# Redesigning a small helical binder against a bacterial DNA methyltransferase

The target is a bacterial DNA methyltransferase, an enzyme that adds methyl groups to DNA; the chain used here may be just one domain of it. The surface the binder covers is mixed. Oily side chains from a helix and neighboring strands form its middle, with basic and acidic residues close by and loops along the edges.

Target sequence: MTKLYNLKRQKQTRRRLRRDRTKAEAILWSRLRNRQLGYKFRRQYGIGKYVVDFCCPSVKLVVELDGGIHNSPEQAIKDRRRQKFLEDLGLRVKRYLNKDVASNLDDVLKDLFKVCKDLSVGEE

The binder is a 90-residue protein built from four helices.

Starting binder sequence: MKEFIDEKSYIAKQIAKIYKKAKKNGDKELMKDAEELADELVDEIGKKLGDPELAKLLRRIFLKRAGEVPPDEMFLMFKSAMELAVAKKQ

Co-folded model of the target and the binder:
Amino acid sequence: MTKLYNLKRQKQTRRRLRRDRTKAEAILWSRLRNRQLGYKFRRQYGIGKYVVDFCCPSVKLVVELDGGIHNSPEQAIKDRRRQKFLEDLGLRVKRYLNKDVASNLDDVLKDLFKVCKDLSVGEE
Amino acid sequence: MKEFIDEKSYIAKQIAKIYKKAKKNGDKELMKDAEELADELVDEIGKKLGDPELAKLLRRIFLKRAGEVPPDEMFLMFKSAMELAVAKKQ
Repeated sequence: MTKLYNLKRQKQTRRRLRRDRTKAEAILWSRLRNRQLGYKFRRQYGIGKYVVDFCCPSVKLVVELDGGIHNSPEQAIKDRRRQKFLEDLGLRVKRYLNKDVASNLDDVLKDLFKVCKDLSVGEE
Repeated sequence: MKEFIDEKSYIAKQIAKIYKKAKKNGDKELMKDAEELADELVDEIGKKLGDPELAKLLRRIFLKRAGEVPPDEMFLMFKSAMELAVAKKQ
């Protein structure tokens, strides 16, 4: 009984987190698409063996959406390997919380625009 | 452009195979030969794509990672870097 109840609760949590991430992706994409910030973003963009949420190749920026849930040590190792691969390619990785995209979108967009502008100036 | 990127990524993989084997065997002359081949490769890529910063990035990737990662990963790193450089201009 207790093990089944705990597994059911974990499954409901995973489903909710996937819905929140999907919603946040749609919200942010609605404001990034068509060069709305002045930069061309790609969605669900393949880089090596990874797929990133968003990428702006012109300034070498990757944007990732984060649910804020801590991961197992095994997942943390995978995340570190992913991060190193992206950084070795000269990419900057910027993360935003799903709730901030949903509830603080204007602040997210202001920060993202500033990041893009700073990366453009530093590109020489 | 796809054929150029795949061809040069494959060449980078083969150079990395030679470099990794030379390093394992302590063959410093062959390591230097492989580094010179990599230099020629990245210069050719930079010239073809009109992107000298890409050539500098690829050179750094090879020097830091060729002895540390499988050659298949070197293929992916070169391919990804070139694809990003092409996408940067769009």

On the target, F85 and L89 sit on a helix, with the charged residues K84 and D88 beside them. I47 and C55 come from strands, while G48, P57, S58 and L91 lie in loops. The starting binder meets this surface mainly with helices 3 and 4. Its L57 rests against L89, M77 against F85 and D88, L84 against I47 and L91, and A87 against P57. R65 forms a salt bridge with D88, although it also lies near K84, which has the same charge. At the chain's end, the backbone of Q90 hydrogen-bonds to R35, and Q90 also hydrogen-bonds to R42.

Everything below is computed, not measured: a structure prediction model built the complexes, and its scoring of the interface is the basis for every call on binding. In each round, swaps were made to the parent sequence, meaning the best design so far.

1. The first round combined E to K at position 53, I to V at position 61 and K to A at position 88. On helix 3, E53 had no lasting contact and I61 only grazed D88 and L89. On helix 4, K88 lay against P57 and S58 and formed a salt bridge with the target's E123. The trio is predicted to improve binding by a large margin, and it became the new parent sequence. K53 now hydrogen-bonded to the backbone of E123 and E124, V61 kept a faint touch on D88, and A88 still met P57. A positive charge at 53 probably suits that acidic stretch better than a negative one, but the three swaps were not tested apart.

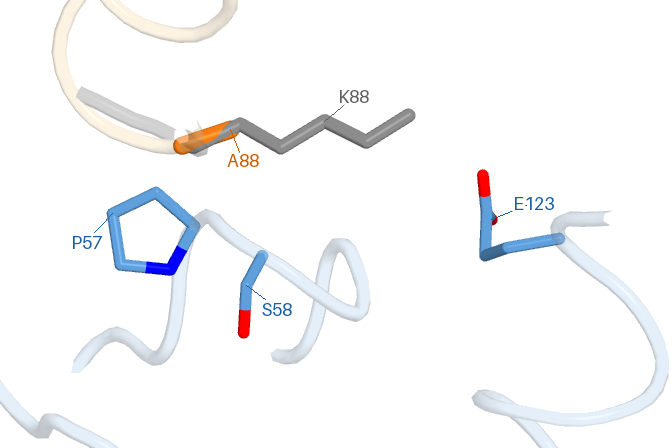
The K to A swap at position 88, with target residues P57, S58 and E123; the old side chain is gray, the new one orange and the target blue. These views use one predicted model apiece and draw its polar contacts as dashes; the text goes by what most predictions agree on, which may be fewer bonds.

2. Next came K to R at position 53, L to Q at position 57, L to F at position 76 and A to Q at position 87. In the parent sequence, K53 held the backbone of E123 and E124, L57 covered L89, L76 touched G48 and F85, and A87 sat on P57. Together these swaps are predicted to impair binding severely, so the parent sequence stood. R53 lost its contact and F76 lost F85. Q57 hydrogen-bonded to K60 and to the backbone of L89, while Q87 kept P57 and gained a hydrogen bond to R42. The new polar contacts evidently did not make up for the losses; one plausible cost is the oily contact between L57 and L89.

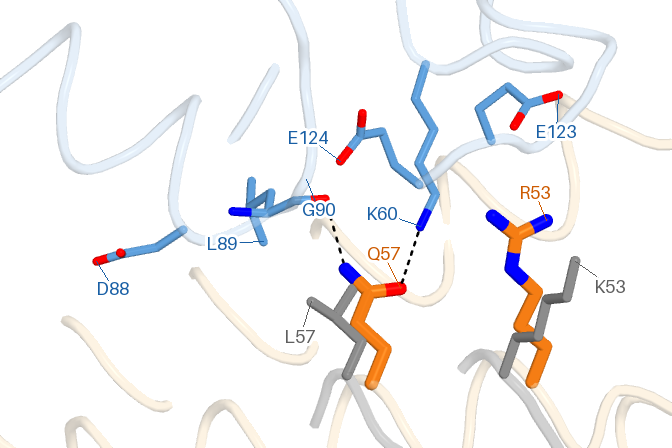
The L to Q swap at position 57 and K to R at position 53, near target residues K60, D88, L89, G90, E123 and E124.

3. This round held four swaps on helix 4: M to L at position 77, E to Q at position 83, L to M at position 84 and A to P at position 87. M77 had been touching F85 and D88, E83 was only just within reach of Y45, L84 covered I47 and L91, and A87 met P57. The set is predicted to impair binding badly, and the parent sequence was kept. The model could not place this variant with confidence, so there are no new contacts to interpret. Proline fits poorly inside a helix, which may have contributed.

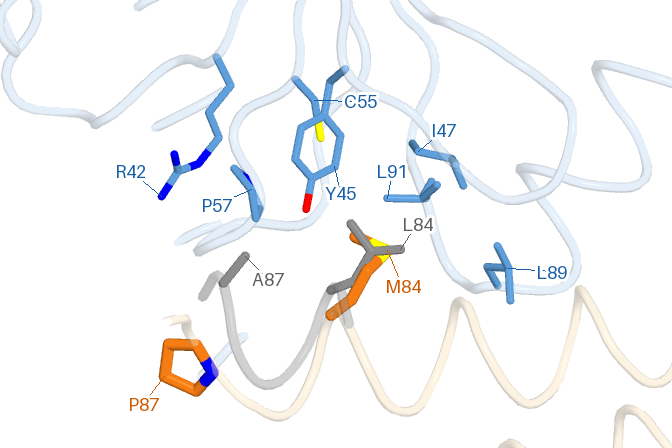
The L to M swap at position 84 and A to P at position 87, with target residues R42, Y45, I47, C55, P57, L89 and L91.

4. A single swap followed, P to K at position 52 on helix 3, where the proline had no lasting contact with the target. Predicted binding was essentially unchanged, and the parent sequence stayed. K52 made no lasting contact either, which fits the flat result.

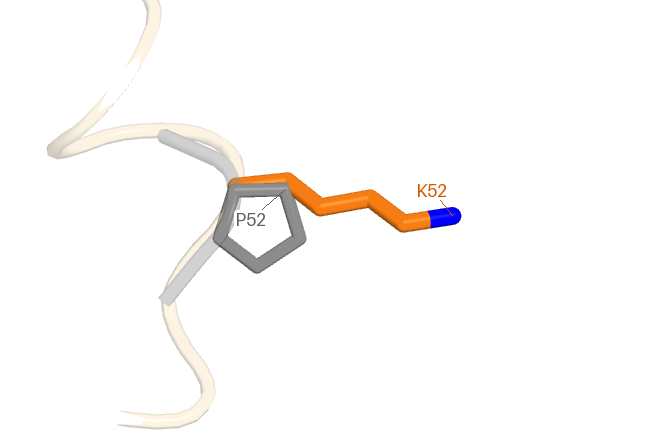
The P to K swap at position 52, with no target residue close enough to be drawn.

5. D to N at position 39 removed a negative charge from helix 2, at a site that did not touch the target. The swap is predicted to leave binding about where it was, so it was not carried forward. N39 also stayed clear of the target.

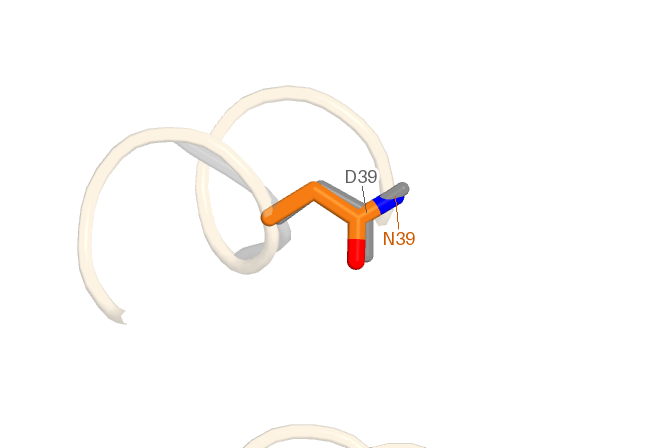
The D to N swap at position 39, with no target residue close enough to be drawn.

6. Four swaps were made together: N to K at position 25, L to G at position 30, K to A at position 79 and S to A at position 80. The first three residues, on helices 1, 2 and 4, had no steady contact. S80, on helix 4, hydrogen-bonded to the backbone of G48. The group is predicted to improve binding, and all four swaps entered the parent sequence. A80 gave up the hydrogen bond and settled against I47, while the other new residues remained out of contact. A small nonpolar side chain plausibly suits the oily I47, though the gain cannot be assigned to any one swap.

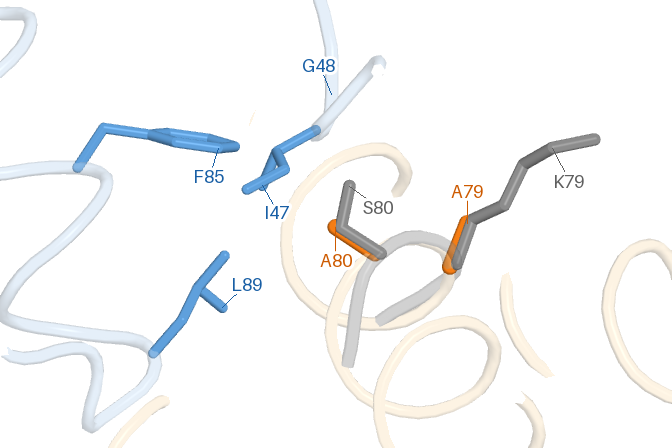
The S to A swap at position 80 and K to A at position 79, with target residues I47, G48, F85 and L89.

7. F to Y at position 4 added a hydroxyl group to an aromatic ring on helix 1, away from the target. No real change in binding is predicted, and the parent sequence carried on as before. Y4 found nothing on the target to touch.

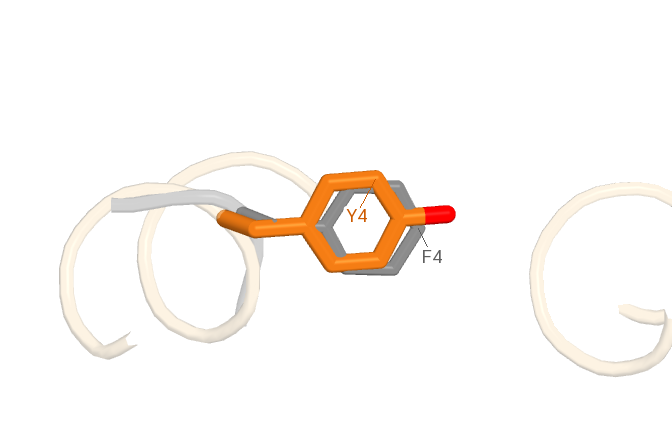
The F to Y swap at position 4, with no target residue close enough to be drawn.

8. D to K at position 33 reversed a charge on helix 2, where the aspartate had no steady contact. This lone swap is predicted to improve binding, and K33 joined the parent sequence. Yet K33 touched nothing on the target either, so the contacts leave the gain unexplained.

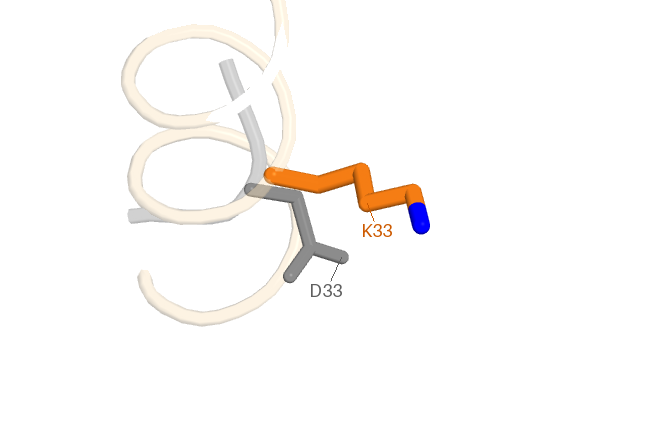
The D to K swap at position 33, with no target residue close enough to be drawn.

9. L to S at position 84 was tested alone. The leucine, on helix 4, lay against both I47 and L91. Its replacement is predicted to impair binding by a wide margin, and the parent sequence kept L84. The model offered no trustworthy placement for the variant. Serine is smaller and polar, so it probably cannot fill the leucine's place among oily neighbors.

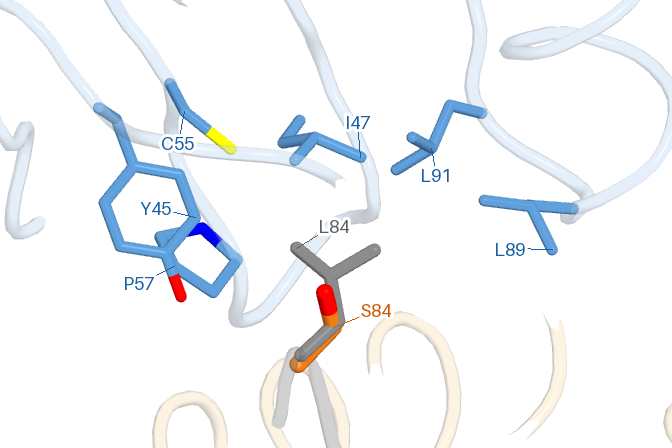
The L to S swap at position 84, with target residues Y45, I47, C55, P57, L89 and L91.

10. V to I at position 61, A to F at position 80 and L to R at position 84 were combined. V61 grazed D88, A80 sat against I47, and L84 covered I47 and L91. The combination is predicted to impair binding heavily, leaving the parent sequence in place. Again the complex was not modelled reliably. A charged arginine is a likely misfit where leucine met oily residues, but the bulky F80 changed in the same step.

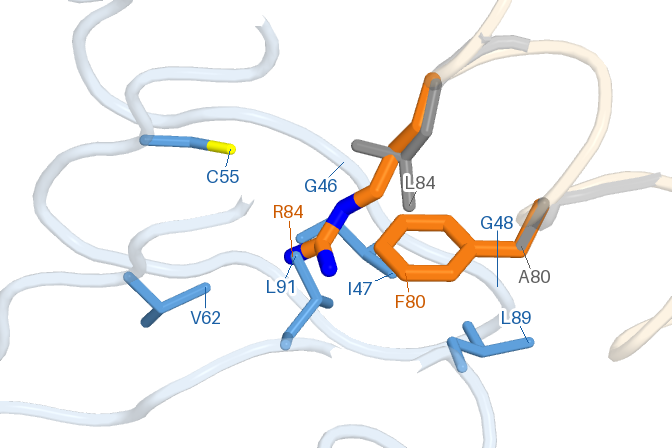
The L to R swap at position 84 and A to F at position 80, laid onto the earlier design's pose, with target residues G46, I47, G48, C55, V62, L89 and L91.

11. Four contact residues changed at once: L to K at position 57, R to L at position 65, M to W at position 77 and A to V at position 80. They had met L89; K84 and D88; F85 and D88; and I47, respectively. Binding is predicted to be much weaker, and none of the four was kept. No dependable pose emerged to show why. Losing the positive charge opposite D88 may have hurt, but any of the other swaps could be responsible.

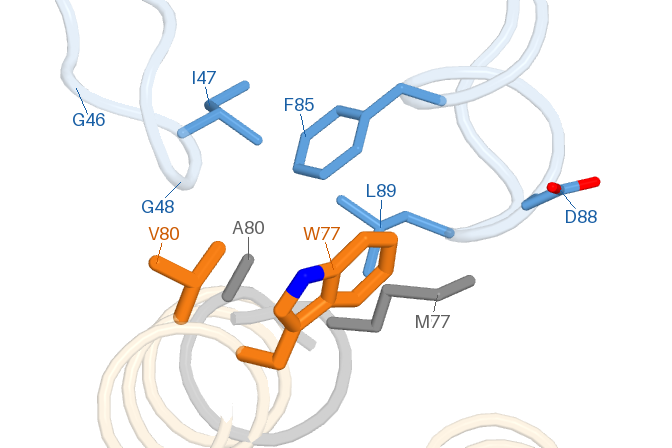
The M to W swap at position 77 and A to V at position 80, with target residues G46, I47, G48, F85, D88 and L89.

12. R to K at position 65 exchanged one basic residue for another on helix 3. The arginine formed a salt bridge with D88 and lay along K84 despite their like charges. The swap is predicted to leave binding much the same, and the parent sequence kept R65. K65 preserved the salt bridge, and M77 gained contact with L89. Retaining the positive charge is the likely reason so little changed.

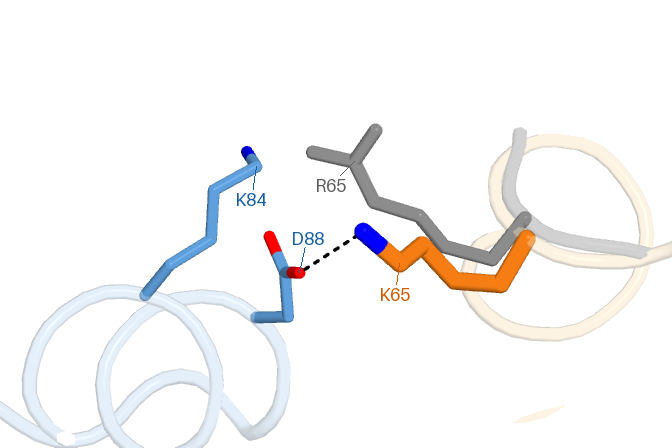
The R to K swap at position 65, with target residues K84 and D88.

13. P to E at position 70, A to S at position 80, V to I at position 86 and A to K at position 88 came together. P70 and V86 had no steady contact, A80 touched I47, and A88 touched P57. The set is predicted to impair binding, and the parent sequence was retained. S80 regained a hydrogen bond to the backbone of G48 but lost I47; K88 reached P57, S58 and E123, with a salt bridge to the last. Those polar gains were not enough, though which swap did the harm is unresolved.

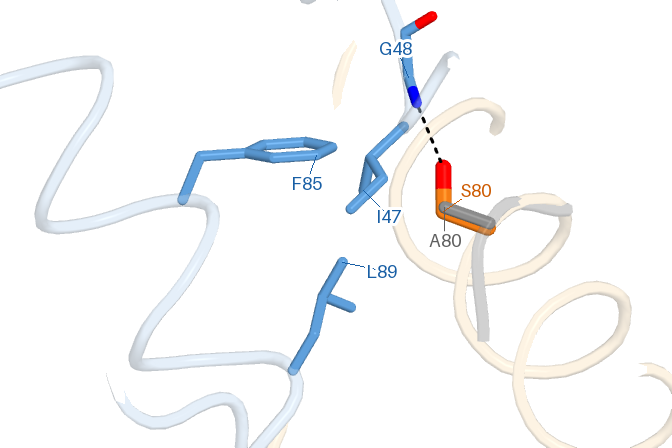
The A to S swap at position 80, with target residues I47, G48, F85 and L89.

14. Q to K at position 14, K to L at position 23 and L to K at position 37 altered helices 1 and 2, all at sites without steady contact. Predicted binding held level, and the parent sequence did not change. None of the new side chains met the target.

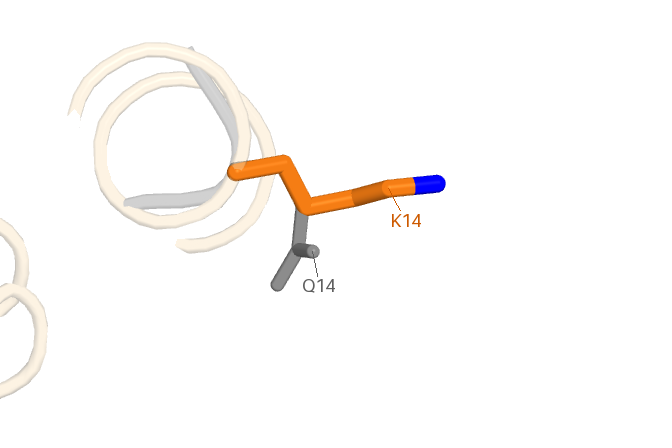
The Q to K swap at position 14, with no target residue close enough to be drawn.

15. V to K at position 61 placed a positive charge on helix 3, where the valine had only brushed D88. By itself, this swap is predicted to impair binding, so V61 remained. K61 did form a salt bridge with D88, and A80 and L84 picked up L89. However, E73 and M77 both lost F85, a loss that may outweigh the new charge pairing.

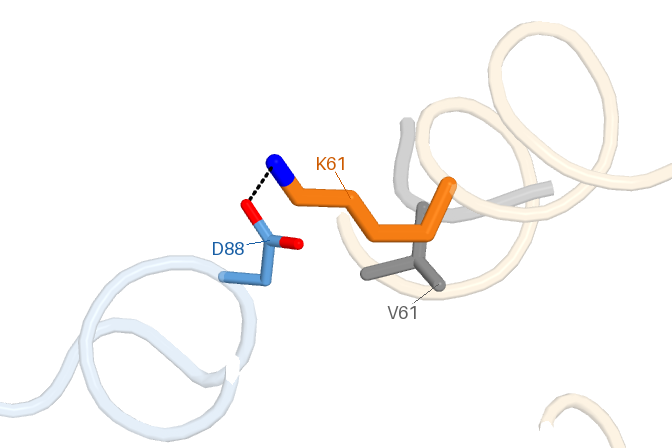
The V to K swap at position 61, with target residue D88.

16. K to Q at position 2, Q to K at position 14, K to E at position 28 and K to E at position 47 changed charges on helices 1 and 2, none of them in steady contact. The model predicts no meaningful shift in binding, and the parent sequence was left alone. The four new residues were equally remote from the target.

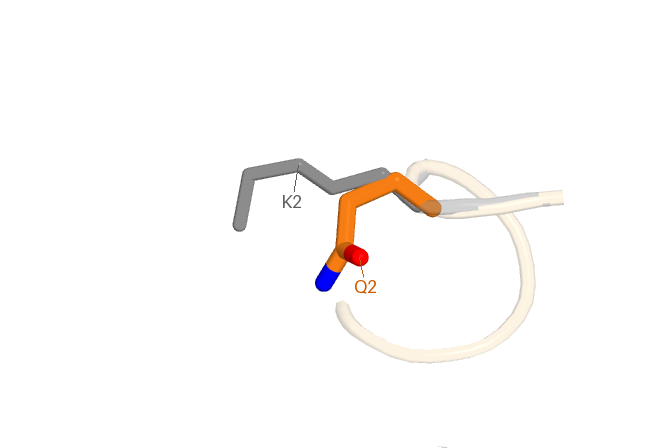
The K to Q swap at position 2, with no target residue close enough to be drawn.

17. A to W at position 81 put a large aromatic residue on helix 4, where the alanine had just skimmed L89. This single swap is predicted to impair binding greatly, and A81 was kept. W81 made fuller contact with L89, and A80 reached it too, but L57 lost L89 and L84 lost I47. The bulky ring probably crowded out contacts that were already there.

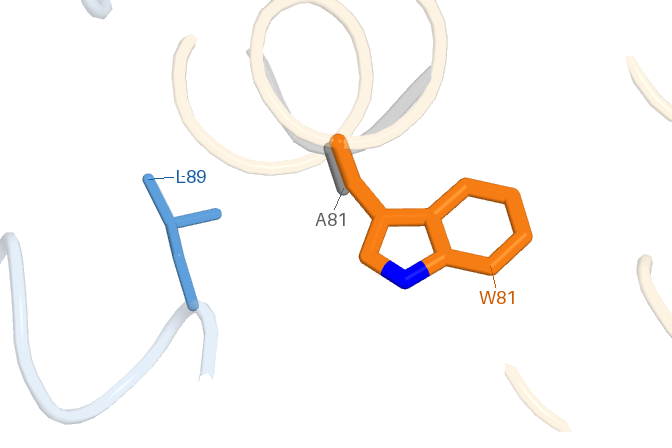
The A to W swap at position 81, with target residue L89.

18. L to K at position 57, A to T at position 81 and L to M at position 84 were tried together. L57 lay on L89, A81 skimmed it, and L84 covered I47 and L91. Binding is predicted to suffer a large loss, so the parent sequence stood. K57 still touched L89 and hydrogen-bonded to its backbone, but sat near the like-charged K60. M84 moved to Y45, C55 and P57, and A80 lost I47. Giving up the contacts with I47 may be part of the cost, though the swaps were not separated.

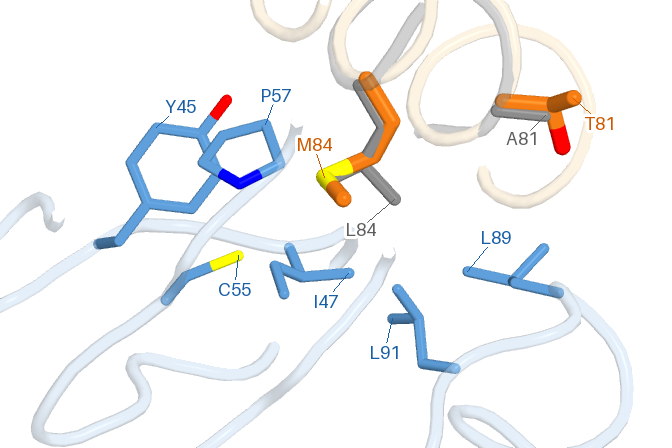
The L to M swap at position 84 and A to T at position 81, with target residues Y45, I47, C55, P57, L89 and L91.

19. R to E at position 65, E to P at position 73 and A to G at position 87 formed the last set. R65 held D88 and lay along K84, E73 rested on F85, and A87 met P57. The trio is predicted to impair binding drastically, and the parent sequence was unchanged. The model gave no reliable pose. A negative charge at 65 would likely repel D88, while proline and glycine both tend to weaken helices; the swaps cannot be told apart.

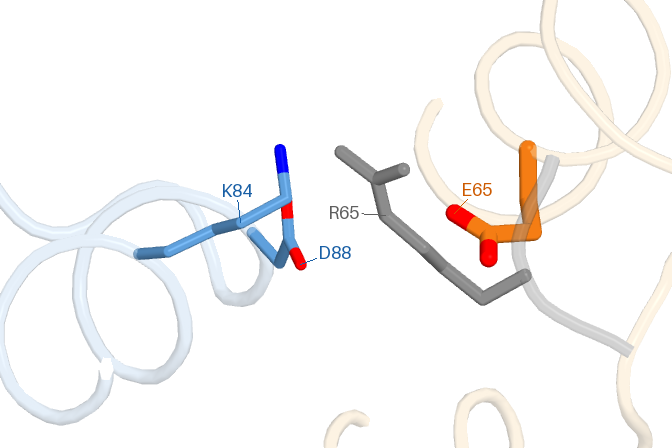
The R to E swap at position 65, laid onto the earlier design's pose, with target residues K84 and D88.

The best design overall is therefore the parent sequence left after round 8. It carries eight swaps from the start: K25, G30, K33, K53, V61, A79, A80 and A88. It is predicted to bind far better than the starting design.

Final binder sequence: MKEFIDEKSYIAKQIAKIYKKAKKKGDKEGMKKAEELADELVDEIGKKLGDPKLAKLLRRVFLKRAGEVPPDEMFLMFAAAMELAVAAKQ

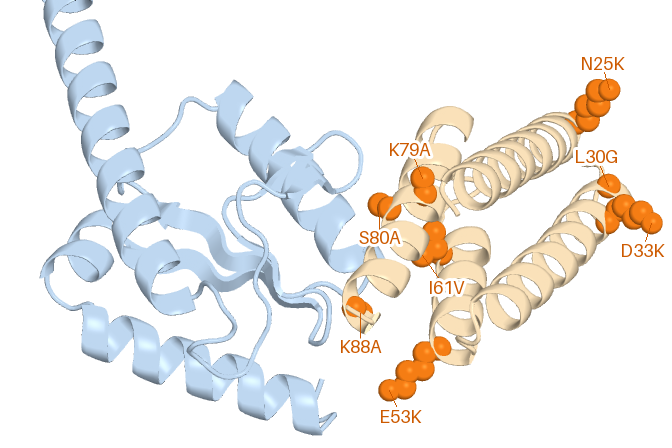
The whole final complex, with the target in pale blue, the binder in pale orange and the side chains that differ from the start shown as orange spheres.

What does this target want from a binder? The predictions favor an oily, closely fitted face on helices 3 and 4. Position 84 gives the clearest lesson: leucine suits I47 and L91, serine alone was very costly, and arginine and methionine appeared only in sets that failed badly. Leucine at 57 covers L89, and sets replacing it with glutamine or lysine also did much worse, even when new hydrogen bonds were modelled.

Small residues seem to suit the tighter spots. Tryptophan alone at 81 was predicted to be very harmful. Alanine at 80 arrived with a gain, while serine, valine and phenylalanine there came in losing sets. Alanine at 87 and 88 meets P57, and no set that changed either one in the improved design did better. At 61, a slim valine is favored over lysine, despite lysine's salt bridge. M77, L76 and E73 all meet F85 and are best left alone, though no swap there was tested by itself.

Position 65 needs a positive charge facing D88: arginine and lysine were predicted to be equivalent, while sets bringing in leucine or glutamate lost heavily. Lysine at 53 came in with the first gain, but its contact with the acidic stretch is absent from the final model, so its role is uncertain. Q90, never varied, still reaches R35 and R42.

Away from the interface, positions 4, 39 and 52 tolerated single swaps, yet lysine at 33 helped without touching the target, so distant sites are not always neutral. The main things to avoid are polar replacements for the central leucines, bulk beside L89, and a new polar contact bought by disturbing the oily ones.